# Mutating a minibinder against a DUF2267 domain-containing protein

The target was a DUF2267 domain-containing protein from Alphaproteobacteria, possibly a single domain of a longer chain.

Target sequence: MEELINRIMAAAGIEEDVAKNAIGIILGFLNKEGPEDKMELIFDALPGAKELVDARAAAGSGGGFLSGLGSMMGGGMGAMAALNELTNAGLDMDGVQSVVKELVSYAKEKAGDDVVNEVVSQIPGLSQIV

Starting minibinder, 90 residues: SKYEFSFLTAFFDAFIRKNGGNYAEFIRVVKAQIENLEEQAIELEEKIKEADEDDGEKKKKLEKRLAITLKNIDKLEEFLRYVEEKARQQ

The predicted pose of the binder on its target:
């Protein structure tokens, strides 16, 4: 987990607390939108990642309203909610893209390309970015 | 690249195609985030104004955060124009 945090800090030019928040926001979004069985495999391969997601959810800033809205609107609002949380946390749009790319790359290294690609394929538009 | 190639427009296009063109709610969400970031920018400007010159590291961090916030507002306003144009075309 420390390795991912350091890679994200370097790639996006952000501090450790922002990087941890970003990981929690993004993995929380993927966990909500992606297939449960594949997300379990990803979390098993990323020790400490689930704790970051749970810390965001416990704080109530994980986009509960916007996540619920995304479910009602077919999931598209989930991506917008995650983006809103990331910009609230202090990332610019280039930073968001860099963090997503690094996180997906790291997850592939740990959980395997096939597992991660299946999650990515279920998120509209995400495969075009990563 | 600002409009057609950013990940914002890619996500928007994919989700509208899948979810039947619910532009009004999407526009409301984008506008609400712009307003939230504008409020944050005002708060950051006040904190920078109040910052002691001897606390230069804190002031630099606040100024960096403000610059990022202003950049995000500008980008979301461009994205809002894109979404509103798409909404008019239906």
């Amino acid at each position: 987990m420390e390795e991912l945090i350091n890679r994200i800090m370097a790639a996006a030019g952000i501090e450790e607390d922002v990087a941890k928040n970003a990981i929690g926001i993004i993995l929380g979004f993927l966990n909500k939108e992606g297939p449960e069985d594949k997300m379990e495999l990803i979390f098993d391969a990323l020790p400490g990642a689930k704790e970051l997601v749970d810390a965001r959810a416990a704080a109530g800033s994980g986009g509960g309203f916007l996540s619920g809205l995304g479910s009602m609107m077919g999931g598209g609002m989930g991506a917008m909610a995650a983006l809103n949380e990331l910009t609230n946390a202090g990332l610019d749009m280039d930073g968001v893209q860099s963090v997503v790319k690094e996180l997906v790359s790291y997850a592939k290294e740990k959980a395997g390309d096939d597992v991660v690609n299946e999650v990515v394929s279920q998120i509209p538009g995400l495969s075009q970015i990563v | 690249s600002k409009y057609e190639f950013s990940f914002l427009t890619a996500f928007f296009d994919a989700f509208i195609r899948k979810n039947g063109g619910n532009y009004a709610e999407f526009i409301r969400v984008v506008k609400a985030q712009i307003e939230n970031l504008e409020e944050q920018a005002i708060e950051l400007e006040e904190k920078i104004k109040e910052a002691d010159e001897d606390d230069g590291e804190k002031k630099k961090k606040l100024e960096k955060r403000l610059a990022i916030t202003l950049k995000n507002i500008d980008k979301l306003e461009e994205f809002l124009r894109y979404v509103e144009e798409k909404a008019r075309q239906q």

The site combined hydrophobic side chains from the target's helices (M77, M80, L83, M93, V96, L126 and I129), a polar cluster (N84, T87 and N88), and loop segments at G90 to D92 and P124 to G125. Three binder helices met this surface. Helix 1 reached from target L83 and M93 to P124 and I129, helix 2 followed target M77 through N88, and helix 3 lay against target G90 through D94.

All structures and binding effects described here were inferred by computation, not observed in experiments. Each mutant was made from the best design so far, called the current lead, and compared with it.

## 1. Positions 26, 47 and 61

Carrying F to M at position 26, K to L at position 47 and K to R at position 61, the modelled complex appeared about as stable as that of the starting design. On binder helix 2, M26 lay against target M77 and M80 as the phenylalanine had, suggesting that either hydrophobic side chain could serve. Position 47 had no lasting contact in either form, and position 61 lost its salt bridge to target E15. The starting design remained the current lead.

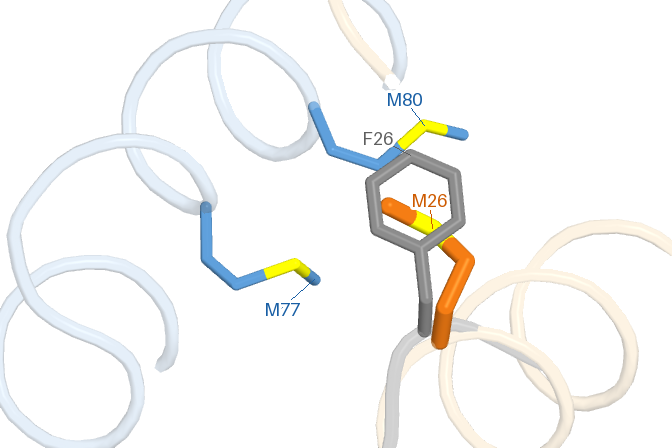
F to M at position 26 beside target M77 and M80, with the old side chain gray, the new one orange and target residues blue. In every panel, a dashed line is a polar contact in that particular model; the text counts only contacts that most of the models share.

## 2. Position 61

On its own, K to R at position 61 was predicted to be neutral for binding. Arginine preserved the positive charge on binder helix 3, but again failed to reproduce the lysine's salt bridge with target E15. That ion pair therefore seemed to contribute little, as is common when water competes for charged groups. The mutation was not kept.

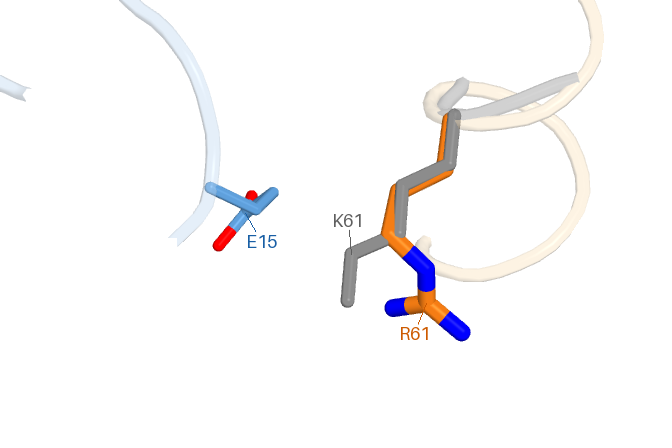
K to R at position 61, shown with target E15.

## 3. Positions 5 and 10

Judged against the current lead, the mutant with F to V at position 5 and A to P at position 10 had a firmer predicted hold on the target. On binder helix 1, A10 had only grazed target G125 and Q128, whereas P10 settled against both. Neither residue at position 5 made a persistent target contact.

Proline usually strains a helix, but here its ring may have filled a shallow gap. The gain could not be assigned to either mutation alone, and both were carried forward.

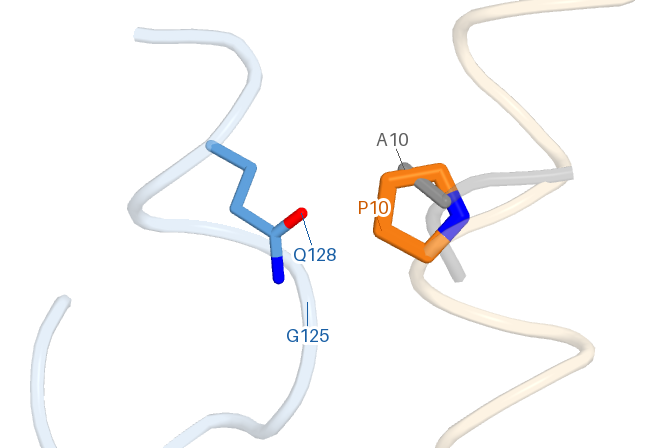
A to P at position 10, shown with target G125 and Q128.

## 4. Positions 11 and 19

The mutant with F to W at position 11 and N to S at position 19 was expected to bind less avidly than the current lead. Binder F11 had rested among target A79, G125, L126 and I129. W11 kept only A79 from that group, turning toward target G76 and M77 and hydrogen bonding to the G76 backbone. Binder S19 lost the asparagine's hydrogen bond to the backbone of target G75.

The indole may have been too large for the phenyl ring's place, although the change at position 19 could also have mattered. Both mutations were dropped.

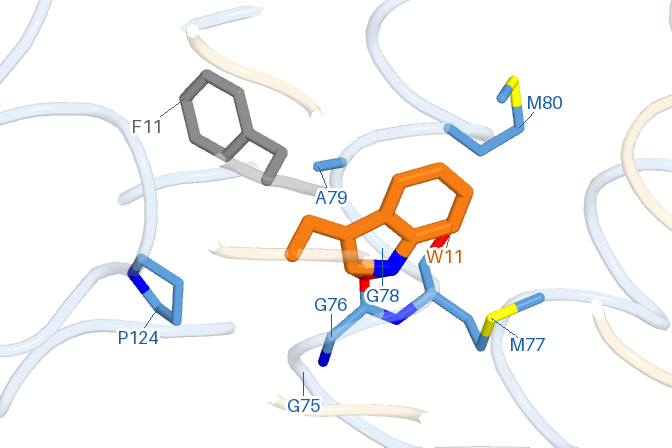
F to W at position 11, shown with target G75 through M80 and P124.

## 5. Positions 68 and 76

After I to P at position 68 and L to M at position 76, computed affinity was roughly level with the current lead. Both helix 3 positions kept their partners: binder P68 still touched target D92, and binder M76 retained target M93 while also reaching L83. The longer reach of methionine brought no net benefit alongside the proline, and neither was retained.

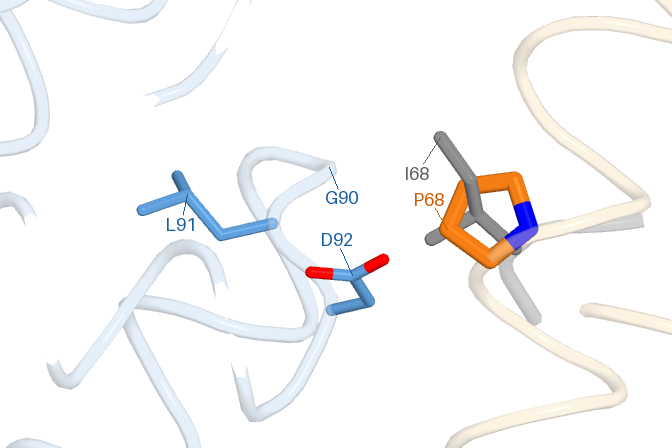
I to P at position 68, shown with target G90, L91 and D92.

## 6. Positions 4, 14 and 32

With E to P at position 4, A to D at position 14 and A to G at position 32, the binder was predicted to bind about as tightly as before. Replacing binder E4 removed a negative charge near target D94, but also gave up contact with target M93, so the effects may have offset each other. Binder D14 stayed against target P124, and position 32 had no regular partner before or after. The current lead stood.

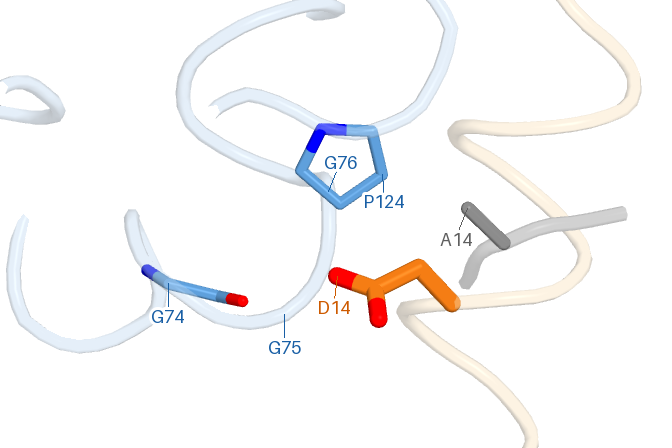
A to D at position 14, shown with target G74, G75, G76 and P124.

## 7. Position 40

Carrying Q to L at position 40, the modelled complex appeared far more stable than that of the current lead. On binder helix 2, the glutamine's hydrogen bond to target N88 gave way to leucine packing against the same residue. Its neighbours adjusted too. Binder N36 gained a hydrogen bond to target N84, and binder L37 met target T87. Binder Q33 exchanged its hydrogen bonds to target T87 and N88 for one to the backbone of target M80.

Leucine favors helices and is cheaper to bury than an amide, so it may have seated this stretch better against the target's polar cluster. This mutant became the current lead.

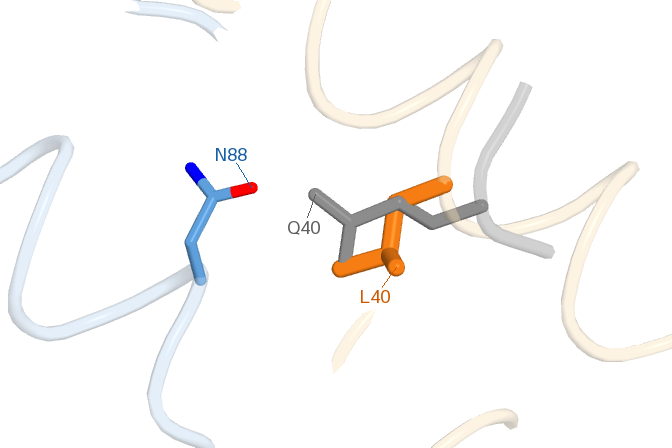
Q to L at position 40, shown with target N88.

## 8. Positions 61 and 65

Together, K to R at position 61 and R to H at position 65 were predicted to be unfavorable for binding. Binder R61 only brushed target E15, where lysine had formed a salt bridge. On the same helix, H65 kept the arginine's hydrogen bond to the backbone of target N88 and added contact with target G90. Since R61 had been neutral in the starting design, these contacts did not readily explain the decline. The pair was set aside.

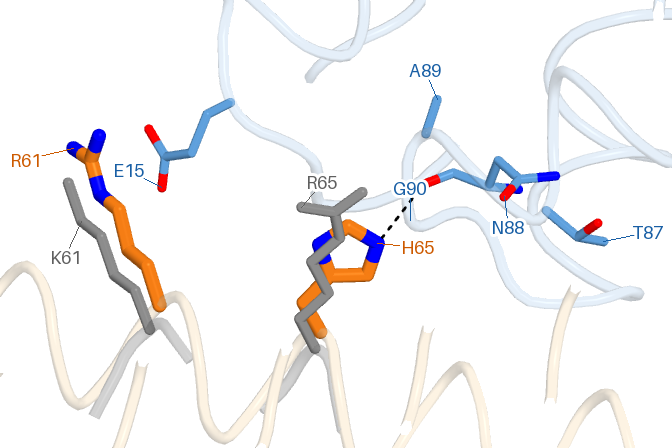
R to H at position 65 and K to R at position 61, shown with target E15 and T87 through G90.

## 9. Positions 33, 65 and 75

Set against the current lead, the mutant with Q to I at position 33, R to H at position 65 and K to D at position 75 had a firmer computed grip. Binder I33 gave up contact with target L66 and the hydrogen bond to the M80 backbone, but stayed against target M80 and N84. Binder H65 again kept its backbone hydrogen bond and added target G90. Position 75 remained on target M93 despite the reversed charge.

A nonpolar side chain beside a methionine was a plausible source of the gain, though no mutant tested it alone. All three mutations entered the current lead.

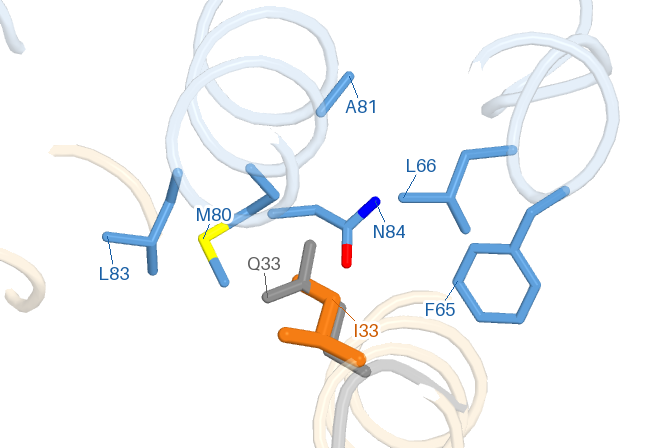
Q to I at position 33, shown with target F65, L66, M80, A81, L83 and N84.

## 10. Position 14

The mutant with A to I at position 14 was expected to bind about as avidly as the current lead. Isoleucine touched target P124 just as alanine had, while binder P10 lost contact with target G125. Taken with the earlier aspartate, this suggested a permissive spot on helix 1 where extra bulk earned little. Alanine stayed.

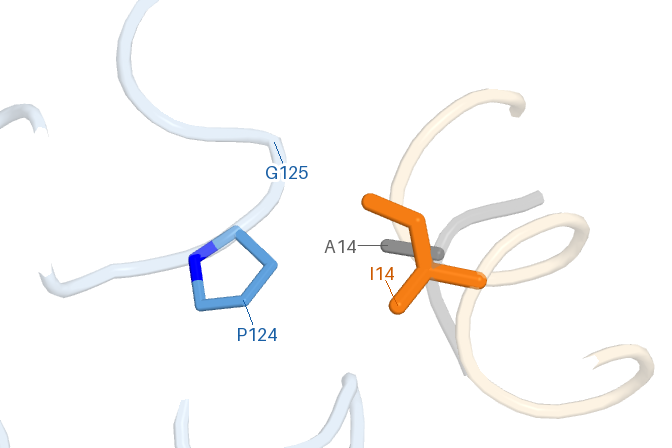
A to I at position 14, shown with target P124 and G125.

## 11. Position 68

After I to V at position 68, predicted affinity was on a par with the current lead. Valine covered the same target loop residues, G90, L91 and D92, so the additional carbon of isoleucine seemed dispensable. The current lead kept I68.

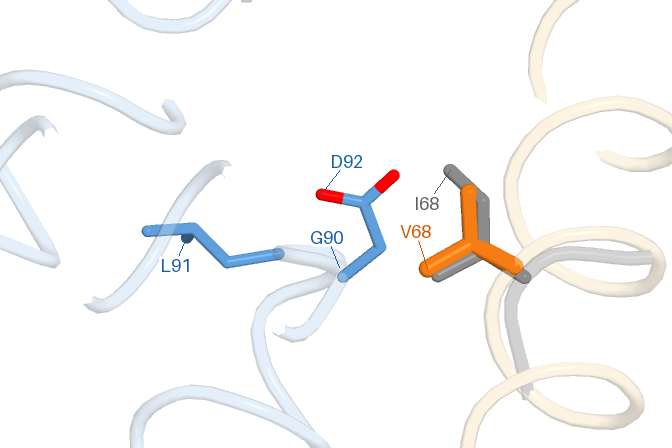
I to V at position 68, shown with target G90, L91 and D92.

## 12. Positions 8 and 26

With L to W at position 8 and F to N at position 26, the modelled binder appeared to bind far less tightly. Binder L8 had rested on target L83, but the bulkier W8 lay on target M93 and V96, and binder N72 and L76 lost their contacts with that methionine. Binder N26 no longer engaged target M77 or M80.

Tryptophan may have crowded helix 3 away from its partner, while a short polar amide was probably a poor match for two methionines. Either could have caused the loss, and both were discarded.

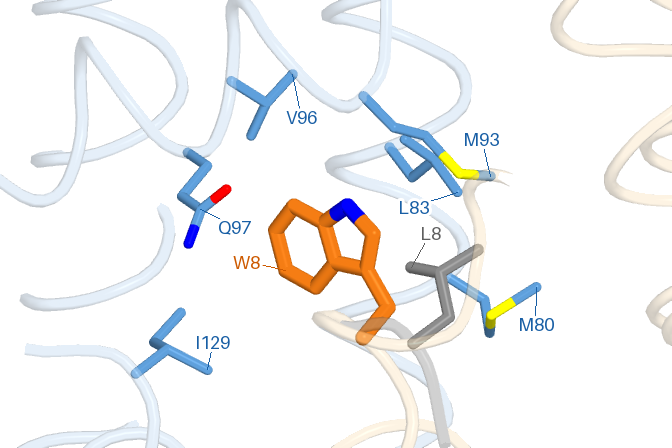
L to W at position 8, shown with target M80, L83, M93, V96, Q97 and I129.

## 13. Position 36

Carrying N to H at position 36, the complex was computed to be much less stable than that of the current lead. Binder N36 had hydrogen bonded to both target N84 and N88. Histidine kept the bond to target N84 and touched target F65, but lost N88. Farther away, binder L8 shifted from target L83 to M93.

The compact amide apparently had a geometry for bridging the target's asparagines that the imidazole ring could not copy. Binder N36 was retained.

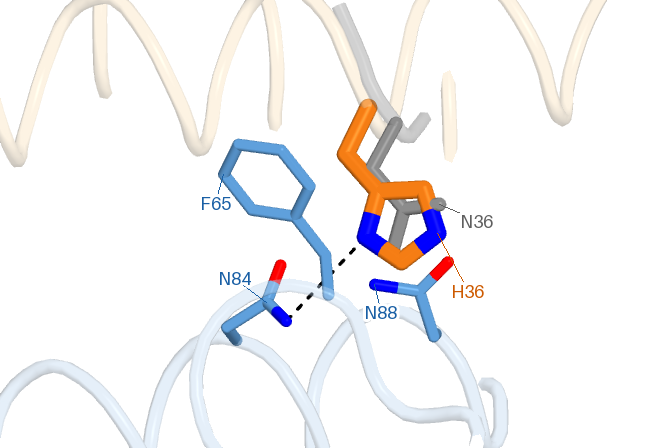
N to H at position 36, shown with target F65, N84 and N88.

## 14. Position 37

L to A at position 37 was predicted to be neutral for binding. The leucine had leaned on target T87 and N88 from helix 2, and alanine reached neither consistently. Those contacts seemed to add little, a reminder that a residue can touch the target without carrying the interface. The current lead was unchanged.

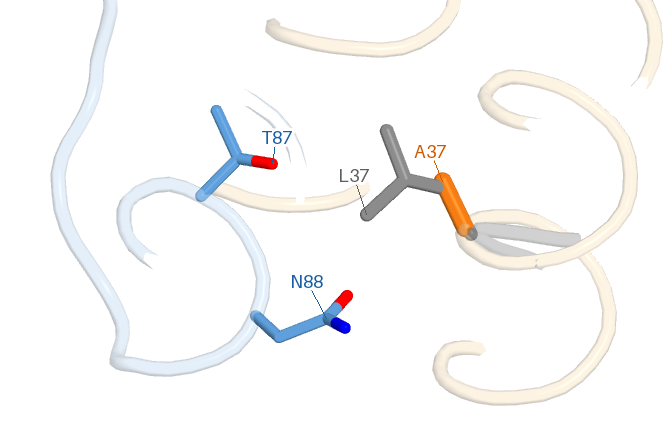
L to A at position 37, shown with target T87 and N88.

## 15. Positions 5, 32 and 76

Judged against the current lead, the mutant with V to A at position 5, A to V at position 32 and L to T at position 76 had a predicted hold that was neither firmer nor looser. Binder V5 had come to touch target M93 in the current lead, and A5 did likewise. Binder V32 met target F65, where alanine had only skimmed L66, while binder T76 nearly lost target M93. A small gain and a small loss may have cancelled. None of the mutations was adopted.

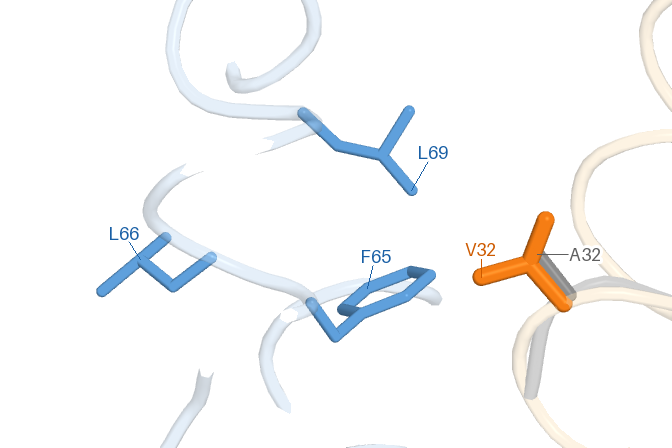
A to V at position 32, shown with target F65, L66 and L69.

## 16. Positions 15, 18 and 33

The mutant with F to L at position 15, K to L at position 18 and I to H at position 33 was expected to bind far less avidly than the current lead. Binder position 15 moved from target M77 to G76, M80 and P124. Binder L18 reached target G75 and P124, where lysine had made no stable contact. Binder H33 left target M80 for L83, stayed against N84, and hydrogen bonded to target N84 and T87.

The new bonds may not have repaid the cost of burying a polar ring, or the aromatic contact at position 15 may have been missed. The causes could not be separated, and the mutant was dropped.

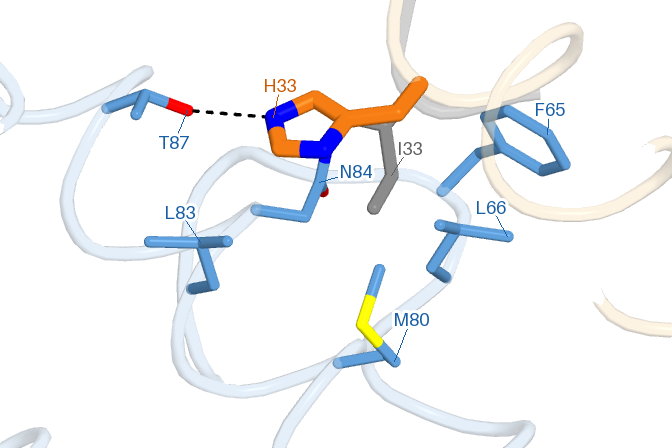
I to H at position 33, shown with target F65, L66, M80, L83, N84 and T87.

## 17. Position 11

After F to N at position 11, the binder showed a large loss in predicted affinity. The phenyl ring's packing against target A79, G125, L126 and I129 was replaced by a hydrogen bond to the backbone of target P124. As with tryptophan earlier, a new backbone bond apparently could not make up for leaving this hydrophobic patch. Binder F11 stayed.

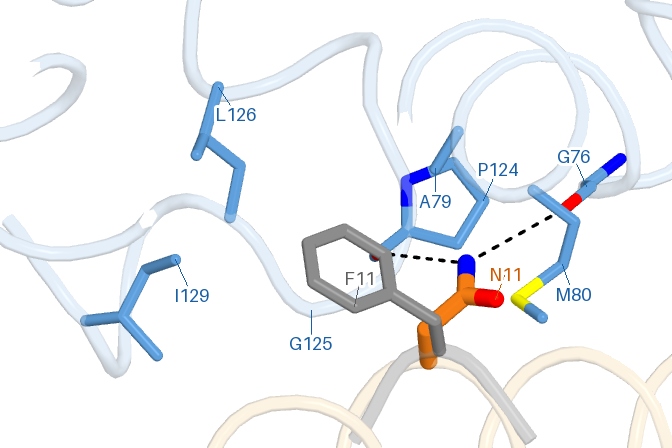
F to N at position 11, shown with target A79, P124, G125, L126 and I129 among its neighbours.

## The final design and what the target wants

The best design overall was mutant 9, predicted to bind far better than the start. It carried F to V at position 5, A to P at position 10, Q to I at position 33, Q to L at position 40, R to H at position 65 and K to D at position 75.

Final sequence: SKYEVSFLTPFFDAFIRKNGGNYAEFIRVVKAIIENLEELAIELEEKIKEADEDDGEKKKKLEKHLAITLKNIDDLEEFLRYVEEKARQQ

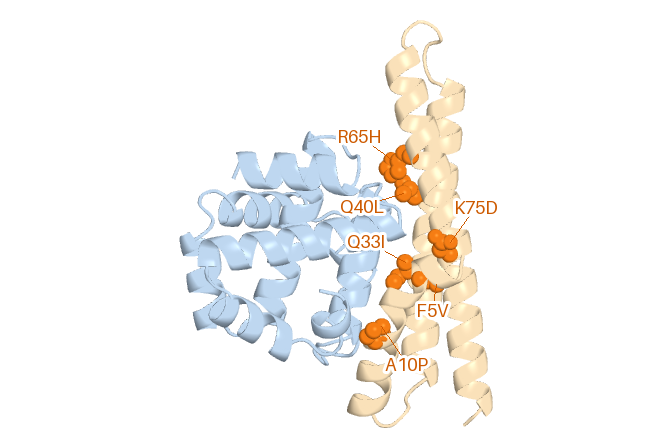
The whole final complex, with the target pale blue, the binder pale orange and side chains that differ from the start as orange spheres.

The predictions favored hydrophobic packing around a well-fitted polar bridge. Single mutations gave the clearest support to phenylalanine at binder position 11 against target A79, L126 and I129, asparagine at position 36 between target N84 and N88, and leucine at position 40 against target N88. Combined mutations suggested, less certainly, hydrophobic side chains at binder positions 26 and 33 near target M80, leucine at 8, proline at 10 and phenylalanine at 15. Binder positions 14, 37 and 68 tolerated the replacements tried.

The predictions disfavored asparagine at binder position 11 and histidine at 36. In combination with other changes, they also disfavored tryptophan at 8 or 11, asparagine at 26 and histidine at 33. Trading hydrophobic contact for new hydrogen bonds repeatedly went with weaker predicted binding.